The target was SKP1-like protein 1A from Rosa.

Target sequence: MSIVFKLKSSDNETFEVEEAAALLSETIKSSSSTEITVPNVKAEILGKVVEWCNKHAESEGTKDQLIKEWDAEFVSVDQHVLFKLITAADYLQIKELVDQLTQRVGDMIKAKTFKTVEMTYPMFNVEREVQEELKSLGF

Starting nanobody (VHH), numbered sequentially along the chain: EVQLVESGGGLVQPGGSLRLSCVGSGRTISDYNVGWYRQAPGQEPEFLARIFPGGFTFYADSVKGRFTISRDLAKSTVYLQMDYLKPEDTAVYYCNAFSTELDDDAWGQGTQVTVSS

Modelled complex:
């Protein structure tokens, strides 16, 4: 008989997680409760973290190449989803997951695929265009 | 929604230090991801650092070791401590707050930092 943990999202969805996967979280490991509420994390994101934990619990001692390919697909999400995942992984203190997510952010920055402000803050776009026009005029 | 105001910019000599502040109002910043960005004339905006609701910090490689992000939740303020400043750090610095709950973000209007001898 295995211990089952209940993780509750900030929008009150509950995820049942087997002990091996749950104990990948240092926060759960240090808890005196089998029911943990994860603040600031909605169900979609908590579900992704649980999926990562399940995958990594089942793959202990298995082929490293397959897990690496799975992890690469897991982090292939947009940057706001990455920020939400980092929020969850940090609360749960899942260091390996935090490291993977922040590596992905760093890779996006290097590849210049990290969307900064151009999509959500038009002031940056206008200022850049004005500066380039001034530069072309010799200012 | 949250409203952000940056301050602490100014003129500093190379090798000097500044601390920028990003003050949030309207809502507490405790549940927000808060990040710092900068834009120099004629350049694309550059990500610098971000602090997450649980206190985790992440830095761009270009500023790691010189810049430190921190916060004072009682004051609803996030700081960017900038040390060993170089002329290439000259830019307008902006803070951004992203709420995972509200799925929205806010930007400040920026503060100018000029590093010049």
């Amino acid at each position: 008989m295995s211990i089952v943990f209940k993780l509750k999202s900030s929008d009150n969805e509950t995820f049942e997680v087997e002990e091996a996967a749950a104990l990948l979280s240092e926060t759960i490991k240090s808890s005196s409760s089998t029911e943990i509420t994860v603040p600031n994390v909605k169900a979609e994101i908590l579900g992704k973290v649980v999926e990562w934990c399940n995958k990594h619990a089942e793959s202990e001692g298995t082929k490293d190449q397959l897990i690496k390919e799975w992890d690469a697909e897991f982090v292939s999400v947009d940057q706001h989803v990455l920020f939400k995942l980092i929020t969850a992984a940090d609360y749960l203190q899942i260091k390996e997951l935090v490291d993977q997510l922040t590596q992905r952010v760093g890779d996006m920055i290097k590849a210049k695929t990290f969307k900064t402000v151009e999509m959500t803050y038009p002031m940056f776009n206008v200022e850049r265009e004005v500066q380039e026009e001034l530069k072309s005029l010799g200012f | 929604e949250v409203q952000l105001v940056e301050s602490g910019g100014g003129l500093v000599q190379p090798g000097g230090s500044l601390r920028l502040s990003c003050v949030g109002s309207g809502r507490t910043i405790s549940d927000y991801n808060v990040g710092w960005y900068r834009q120099a004339p004629g350049q694309e905006p550059e990500f610098l650092a971000r602090i997450f609701p649980g206190g985790f910090t992440f830095y761009a490689d270009s500023v790691k070791g010189r810049f430190t992000i921190s916060r004072d939740l009682a004051k609803s303020t996030v700081y960017l401590q900038m040390d060993y400043l170089k002329p290439e750090d000259t830019a307008v610095y902006y803070c951004n707050a992203f709420s995972t709950e509200l799925d929205d973000d806010a930007w400040g209007q920026g503060t100018q930092v000029t590093v010049s001898s």

All structures and binding changes described here were computed from predicted interfaces, and none was measured.

## Round 1

D31H/F56W/D103Y altered all three binder CDRs. D31 (CDR1) had touched target N40, F56 (CDR2) had rested against target I86, D90, V98 and T102, and D103 (CDR3) had formed a salt bridge with target K84. The combination appeared to hurt predicted binding severely, and the starting design remained the parent. No reliable complex emerged. Crowding by tryptophan or loss of the charge pair may have contributed.

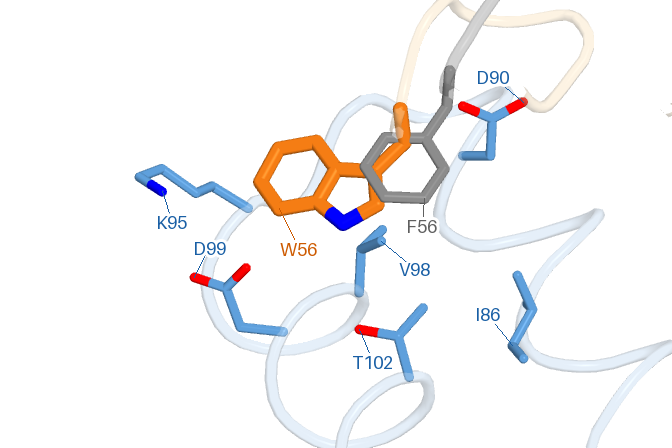
F56W near target I86, D90, V98 and T102, with the old side chain gray, the new one orange and target residues blue. In every panel, a dashed line is a polar contact in that particular model; the description keeps to bonds found in a majority of the models.

## Round 2

In G54R/E101D, binder G54 (CDR2) had only grazed target D90, while E101 (CDR3) had touched target N40 and hydrogen-bonded with S10, V41 and K42. The predicted verdict was neutral, and the parent was kept. R54 formed a salt bridge with target D90 and reached Y91 and Q93. The shorter D101 retained target S10 and N40 but lost V41 and K42, so gains and losses may have cancelled.

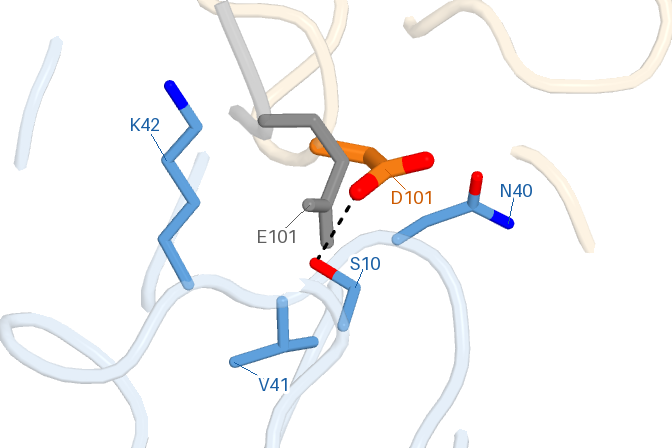
E101D beside target S10, N40, V41 and K42.

## Round 3

R50G/G55M/F58L changed binder CDR2, where R50 had lain against target F83, G55 had brushed D90, and F58 had covered T102 and V105. Modelled engagement waned sharply, and the variant was dropped. It could not be placed with confidence. Removing the long arginine side chain may have uncovered target F83, although the other mutations could also have been responsible.

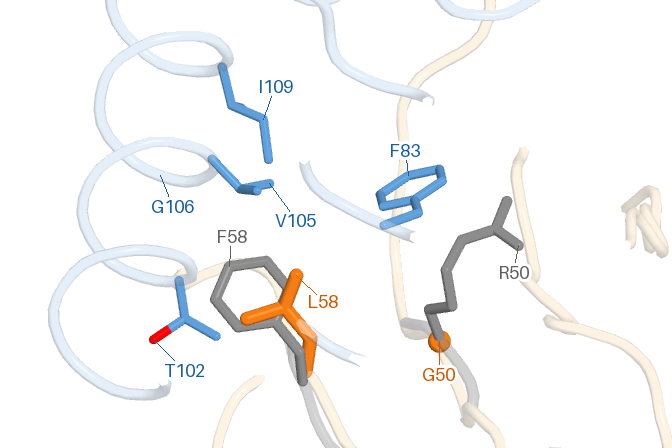
F58L and R50G overlaid on the parent's pose, near target F83, T102 and V105.

## Round 4

F52Y/T100S replaced binder F52 (CDR2), which had contacted target F83 and I86, and T100 (CDR3), which had touched target K84 and hydrogen-bonded to the N40 backbone. The pair seemed to damage predicted binding badly and was discarded. No dependable pose was found. The tyrosine hydroxyl may have been poorly suited to a nonpolar patch.

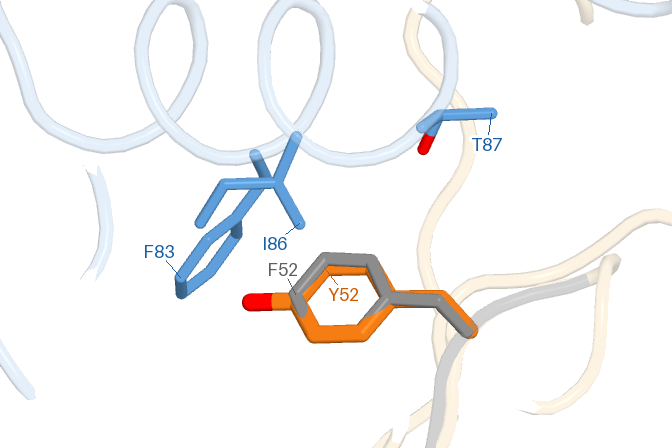
F52Y overlaid on the parent's pose, near target F83, I86 and T87.

## Round 5

F56L/F58I/T100S shrank three binder side chains. F56 had met target I86, D90, V98 and T102, F58 had met T102 and V105, and T100 had met N40 and K84. The computed verdict was favorable, and the variant became the parent.

L56 kept target D90 and V98, I58 kept T102, and S100 made only light contact. Binder N33 lost its hydrogen bond to target T87, while a close approach of like charges, binder E44 and target E118, disappeared. That relief, or an easier fit of aliphatic side chains, may have outweighed the lost contacts. Serine was evidently tolerable here, pointing toward F52Y as the liability in round 4.

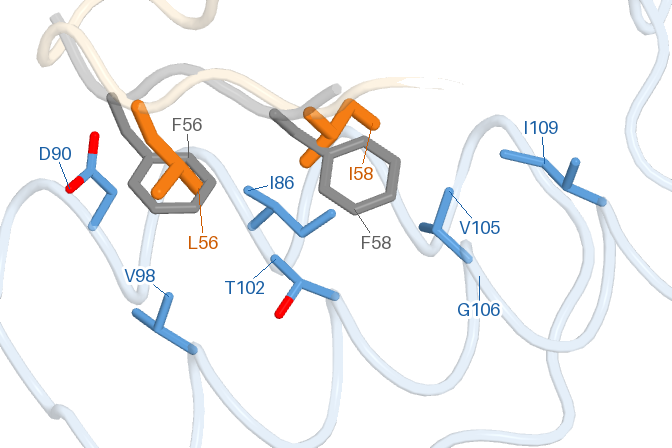
F56L and F58I near target D90, V98, T102 and V105.

## Round 6

In D31T/G54R, binder D31 had been hydrogen-bonded to target N40, and G54 had scarcely reached D90. Predicted engagement intensified, and both mutations were carried forward. The pose shifted, and T31 touched target N40 without the hydrogen bond. R54 lay along target D90, Y91 and Q93, engaging D90 through a salt bridge and a backbone hydrogen bond. This pairing plausibly helped, although G54R had brought no net gain alongside E101D in round 2.

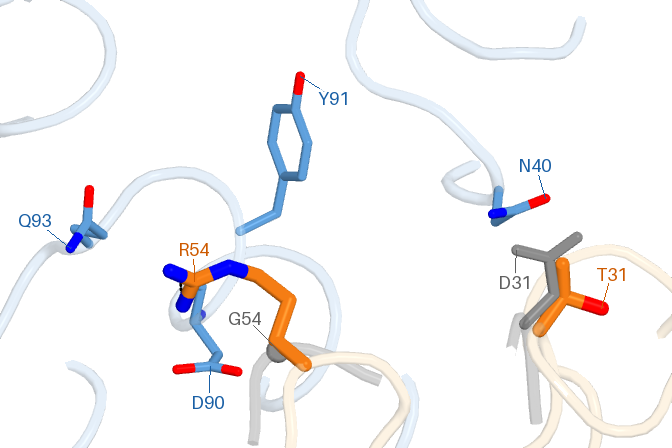
G54R and D31T with target N40, D90, Y91 and Q93.

## Round 7

L56H/E101N/D105N replaced binder L56, next to target D90 and V98, and two CDR3 acids. E101 had engaged target S10, N40 and K42, and D105 had hydrogen-bonded to H80. The set appeared very harmful to modelled binding and was not retained. The complex was too uncertain to interpret. A polar ring beside target V98, or less negative charge near its lysines, may have been costly.

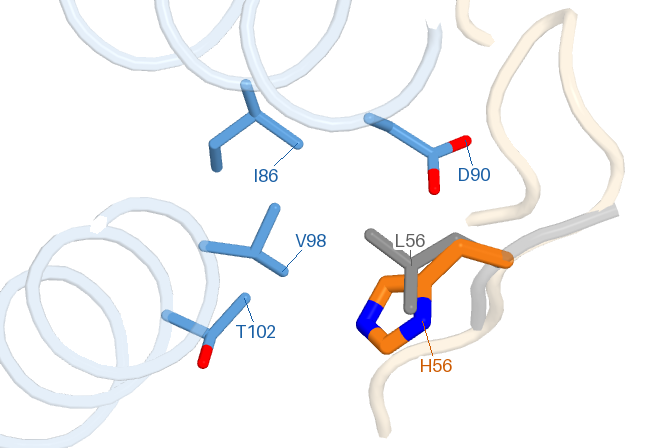
L56H overlaid on the parent's pose, near target I86, D90, V98 and T102.

## Round 8

N33T/S99D/E101D/D104E altered binder CDR1 and CDR3. N33 had grazed target F83 and T87, E101 had engaged S10, N40 and K42, and neither S99 nor D104 had made steady contact. The predicted verdict was favorable, making this variant the parent.

In a shifted pose, D101 preserved the glutamate's contacts and added a hydrogen bond to target N40. T33 only brushed target F83, while D99 and E104 had no stable partner. The shorter acid may have fitted these target loops better in this setting, but its contribution was not isolated.

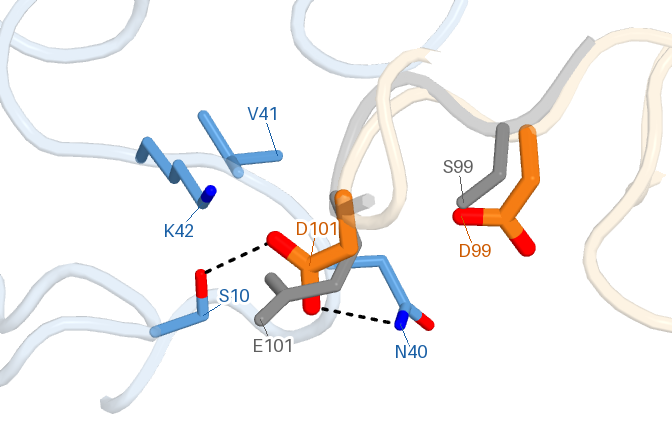
E101D and S99D, shown with target S10, N40, V41 and K42.

## Round 9

In T31V/R50K/F52R/D101S, binder T31 had lightly touched target N40, R50 and F52 had shared F83, and F52 had also met I86. D101 had hydrogen-bonded with target S10, N40 and K42. Computed engagement fell steeply, and the parent stood. No credible pose was obtained. Placing a charge against hydrophobic target F83 and I86 was one plausible cause.

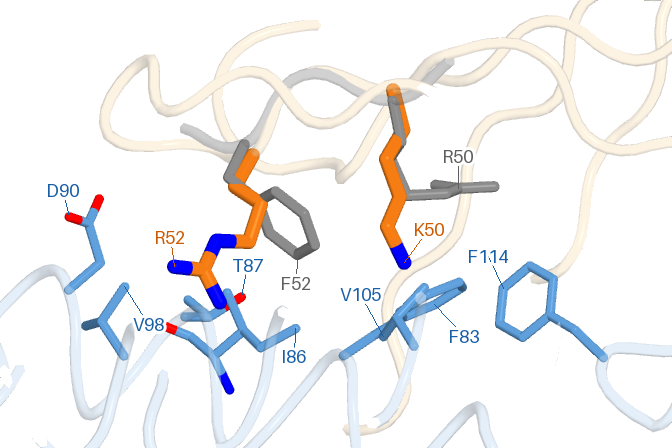
F52R and R50K overlaid on the parent's pose, near target F83, I86 and T87.

## Round 10

R50W/D101N replaced binder R50, against target F83, and D101, bonded to target S10, N40 and K42. The pair seemed to weaken predicted binding greatly and was set aside. The binder shifted as W50 spread across target F83, F114 and T116. Binder F47 lost target F114, F98 lost H80 and K84, and N101 lost the hydrogen bond to N40. The bulky indole may have gained its contacts at its neighbors' expense.

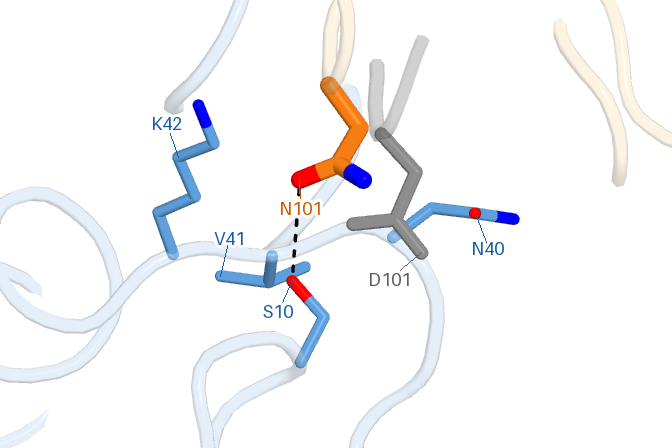
D101N beside target S10, N40, V41 and K42.

## Round 11

T31L/F98L changed binder T31, at the edge of target N40, and F98 (CDR3), which had rested on target H80, F83 and K84. The modelled verdict was unfavorable, and the parent was kept. Both leucines retained the old partners, but the pose moved and binder L56 lost target V98. A flat aromatic ring may suit the F98 site better, though the contacts gave no clear explanation.

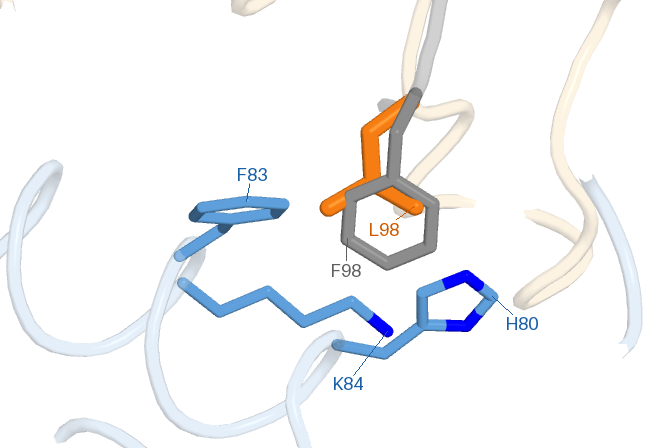
F98L against target H80, F83 and K84.

## Round 12

In T33S/R54Y/F98Y/D101E, binder T33 had skimmed target F83, R54 had lain on D90 and Y91, F98 had met H80, F83 and K84, and D101 had engaged S10, N40 and K42. Predicted engagement waned, and the variant was dropped. S33 and Y98 kept their partners in a shifted pose. Y54 left target D90, touching T87 and Y91 and hydrogen-bonding to N40 and the P39 backbone, while E101 lost its hydrogen bond to N40. The new bonds apparently did not compensate.

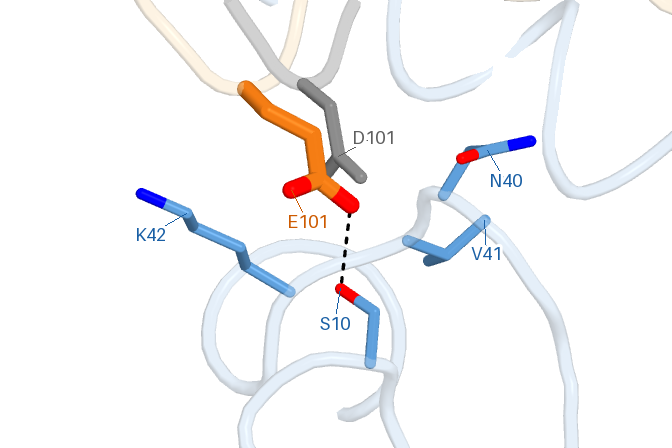
D101E beside target S10, N40, V41 and K42.

## Round 13

T31I/F52Q replaced binder T31, marginally in contact with target N40, and F52, seated on target F83 and I86. The mutations appeared to impair predicted binding severely and were discarded. The binder could not be positioned reliably. As in rounds 4 and 9, a more polar residue had replaced F52, suggesting that this patch favored a nonpolar partner.

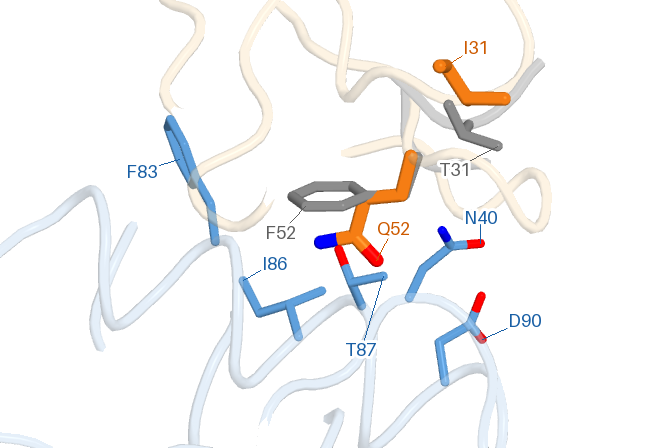
F52Q and T31I overlaid on the parent's pose, with target N40, F83 and I86.

## Round 14

P53M/L56H altered binder CDR2, where P53 had touched target T87 and L56 had touched D90 and V98. The computed verdict was strongly unfavorable, leaving the parent in place. The pose shifted, M53 reached target N40 as well as T87, and H56 kept V98 and hydrogen-bonded to T102 but left D90. Losing proline's rigidity or leucine's nonpolar surface may have outweighed these additions.

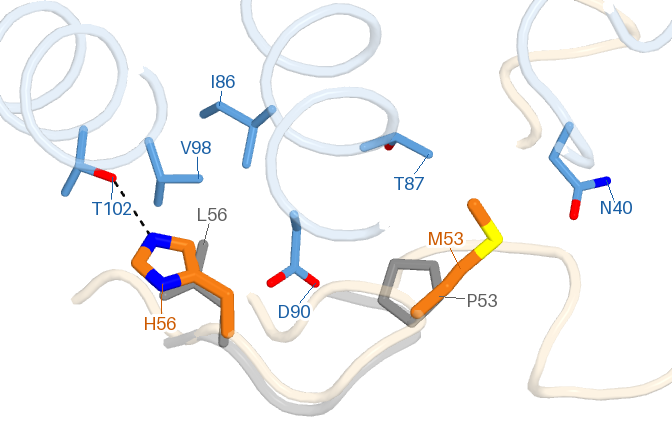
L56H and P53M with target N40, T87, D90, V98 and T102.

## Round 15

In R50I/F98R/D103F/D105N, binder R50 had contacted target F83, F98 had met H80, F83 and K84, D103 had paired with K84, and D105 had brushed H80. Modelled engagement dropped sharply, and nothing was carried forward. No trustworthy complex resulted. Adding a positive charge near target K84 while removing its acidic partner was probably unfavorable.

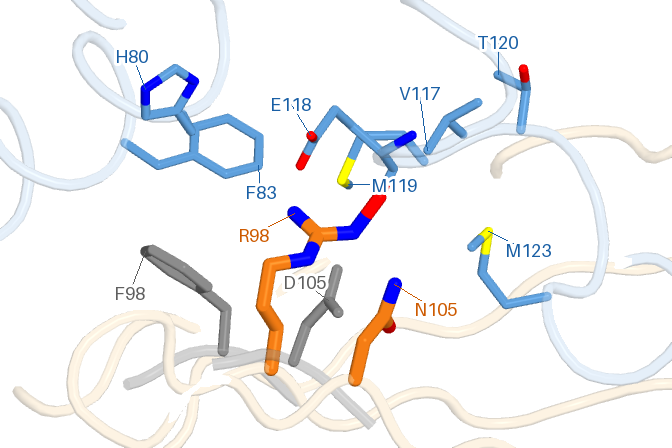
F98R and D105N, shown with target H80, F83 and E118.

## Round 16

R50L/D105Q replaced binder R50, on target F83, and D105, in slight contact with target H80. The pair seemed very detrimental to predicted binding and was not kept. L50 still touched target F83, but Q105 had no steady partner. As the pose moved, binder F52 lost target F83 and S100 lost its hydrogen bond to the N40 backbone. Arginine may have helped position the neighboring residues, although D105Q could also have contributed.

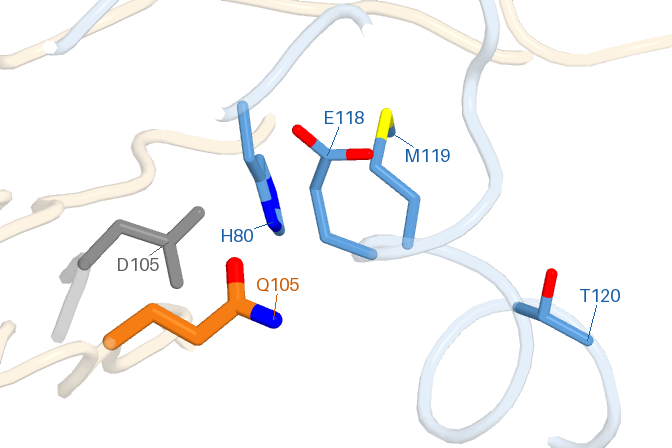
D105Q near target H80, E118, M119 and T120.

## Round 17

R54Q/I58F changed binder R54, against target D90 and Y91, and I58, against target T102 and V105. The predicted verdict was markedly unfavorable, and the parent was retained. Q54 kept only target D90. F58 kept the isoleucine's partners, but the pose shifted and binder L56 lost target D90 and V98. The larger ring may have displaced L56, and glutamine offered no charge to complement target D90.

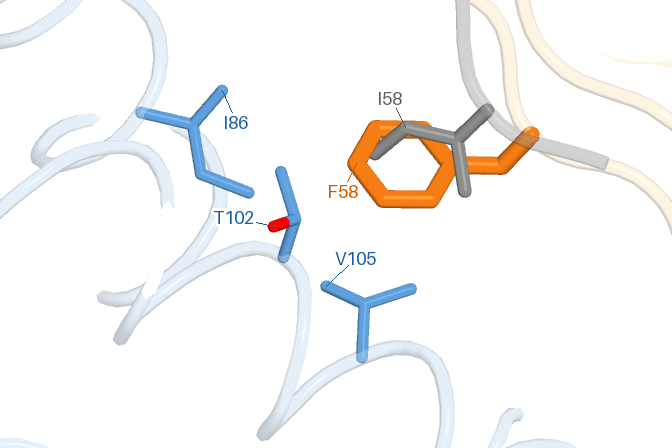
I58F near target I86, T102 and V105.

## Round 18

In R50L/R54K/D101Y/D103G, binder R50 had touched target F83, R54 had touched D90 and Y91, D101 had hydrogen-bonded with S10, N40 and K42, and D103 had formed the K84 salt bridge. Computed engagement declined greatly, and the variant was dropped. L50 and K54 kept their partners in a shifted pose. Y101 kept its neighbors without hydrogen bonds, G103 lost the salt bridge, and S100 lost its bond to target N40. The erosion of polar contacts probably contributed.

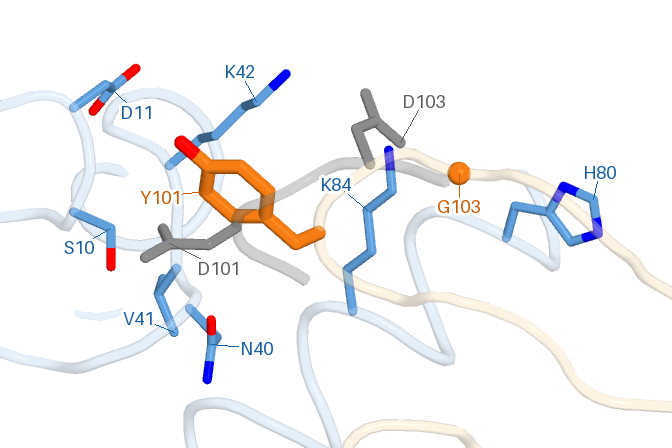
D101Y and D103G with target S10, N40, K42, H80 and K84.

## What the predictions favored

The best design came from round 8 and carried D31T/N33T/G54R/F56L/F58I/S99D/T100S/E101D/D104E. Its interface was modelled with confidence, and its predicted binding was far better than that of the starting nanobody.

Final sequence: EVQLVESGGGLVQPGGSLRLSCVGSGRTISTYTVGWYRQAPGQEPEFLARIFPRGLTIYADSVKGRFTISRDLAKSTVYLQMDYLKPEDTAVYYCNAFDSDLDEDAWGQGTQVTVSS

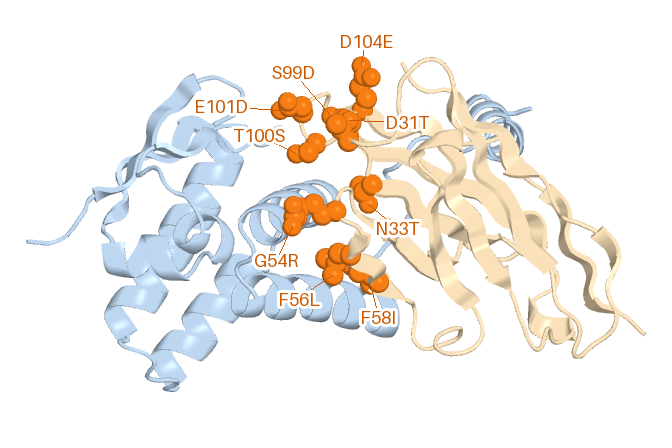
The final complex, with the target pale blue, the binder pale orange and side chains differing from the start as orange spheres.

Because mutations always came in groups, individual preferences remained inferences. Around target F83, the predictions favored binder R50, F52 and F98, with P53 against target T87. Along target D90, Y91, V98, T102 and V105, they favored arginine at binder position 54 and compact aliphatic residues at 56 and 58.

CDR3 was best served by acids, with binder D101 hydrogen-bonding to target S10, N40 and K42, and D103 pairing with target K84. The unmutated framework completed the interface. Binder Y37, P45, F47, Y94 and W107 covered target I109, F114, T116, T120 and P122, and binder D61 formed a salt bridge with target K110.

The predictions argued against replacing binder R50, adding polarity at 52, placing tryptophan or histidine at 56, or neutralizing the acids at 101, 103 and 105. Extra contacts offered no predicted advantage when established ones were lost along the way.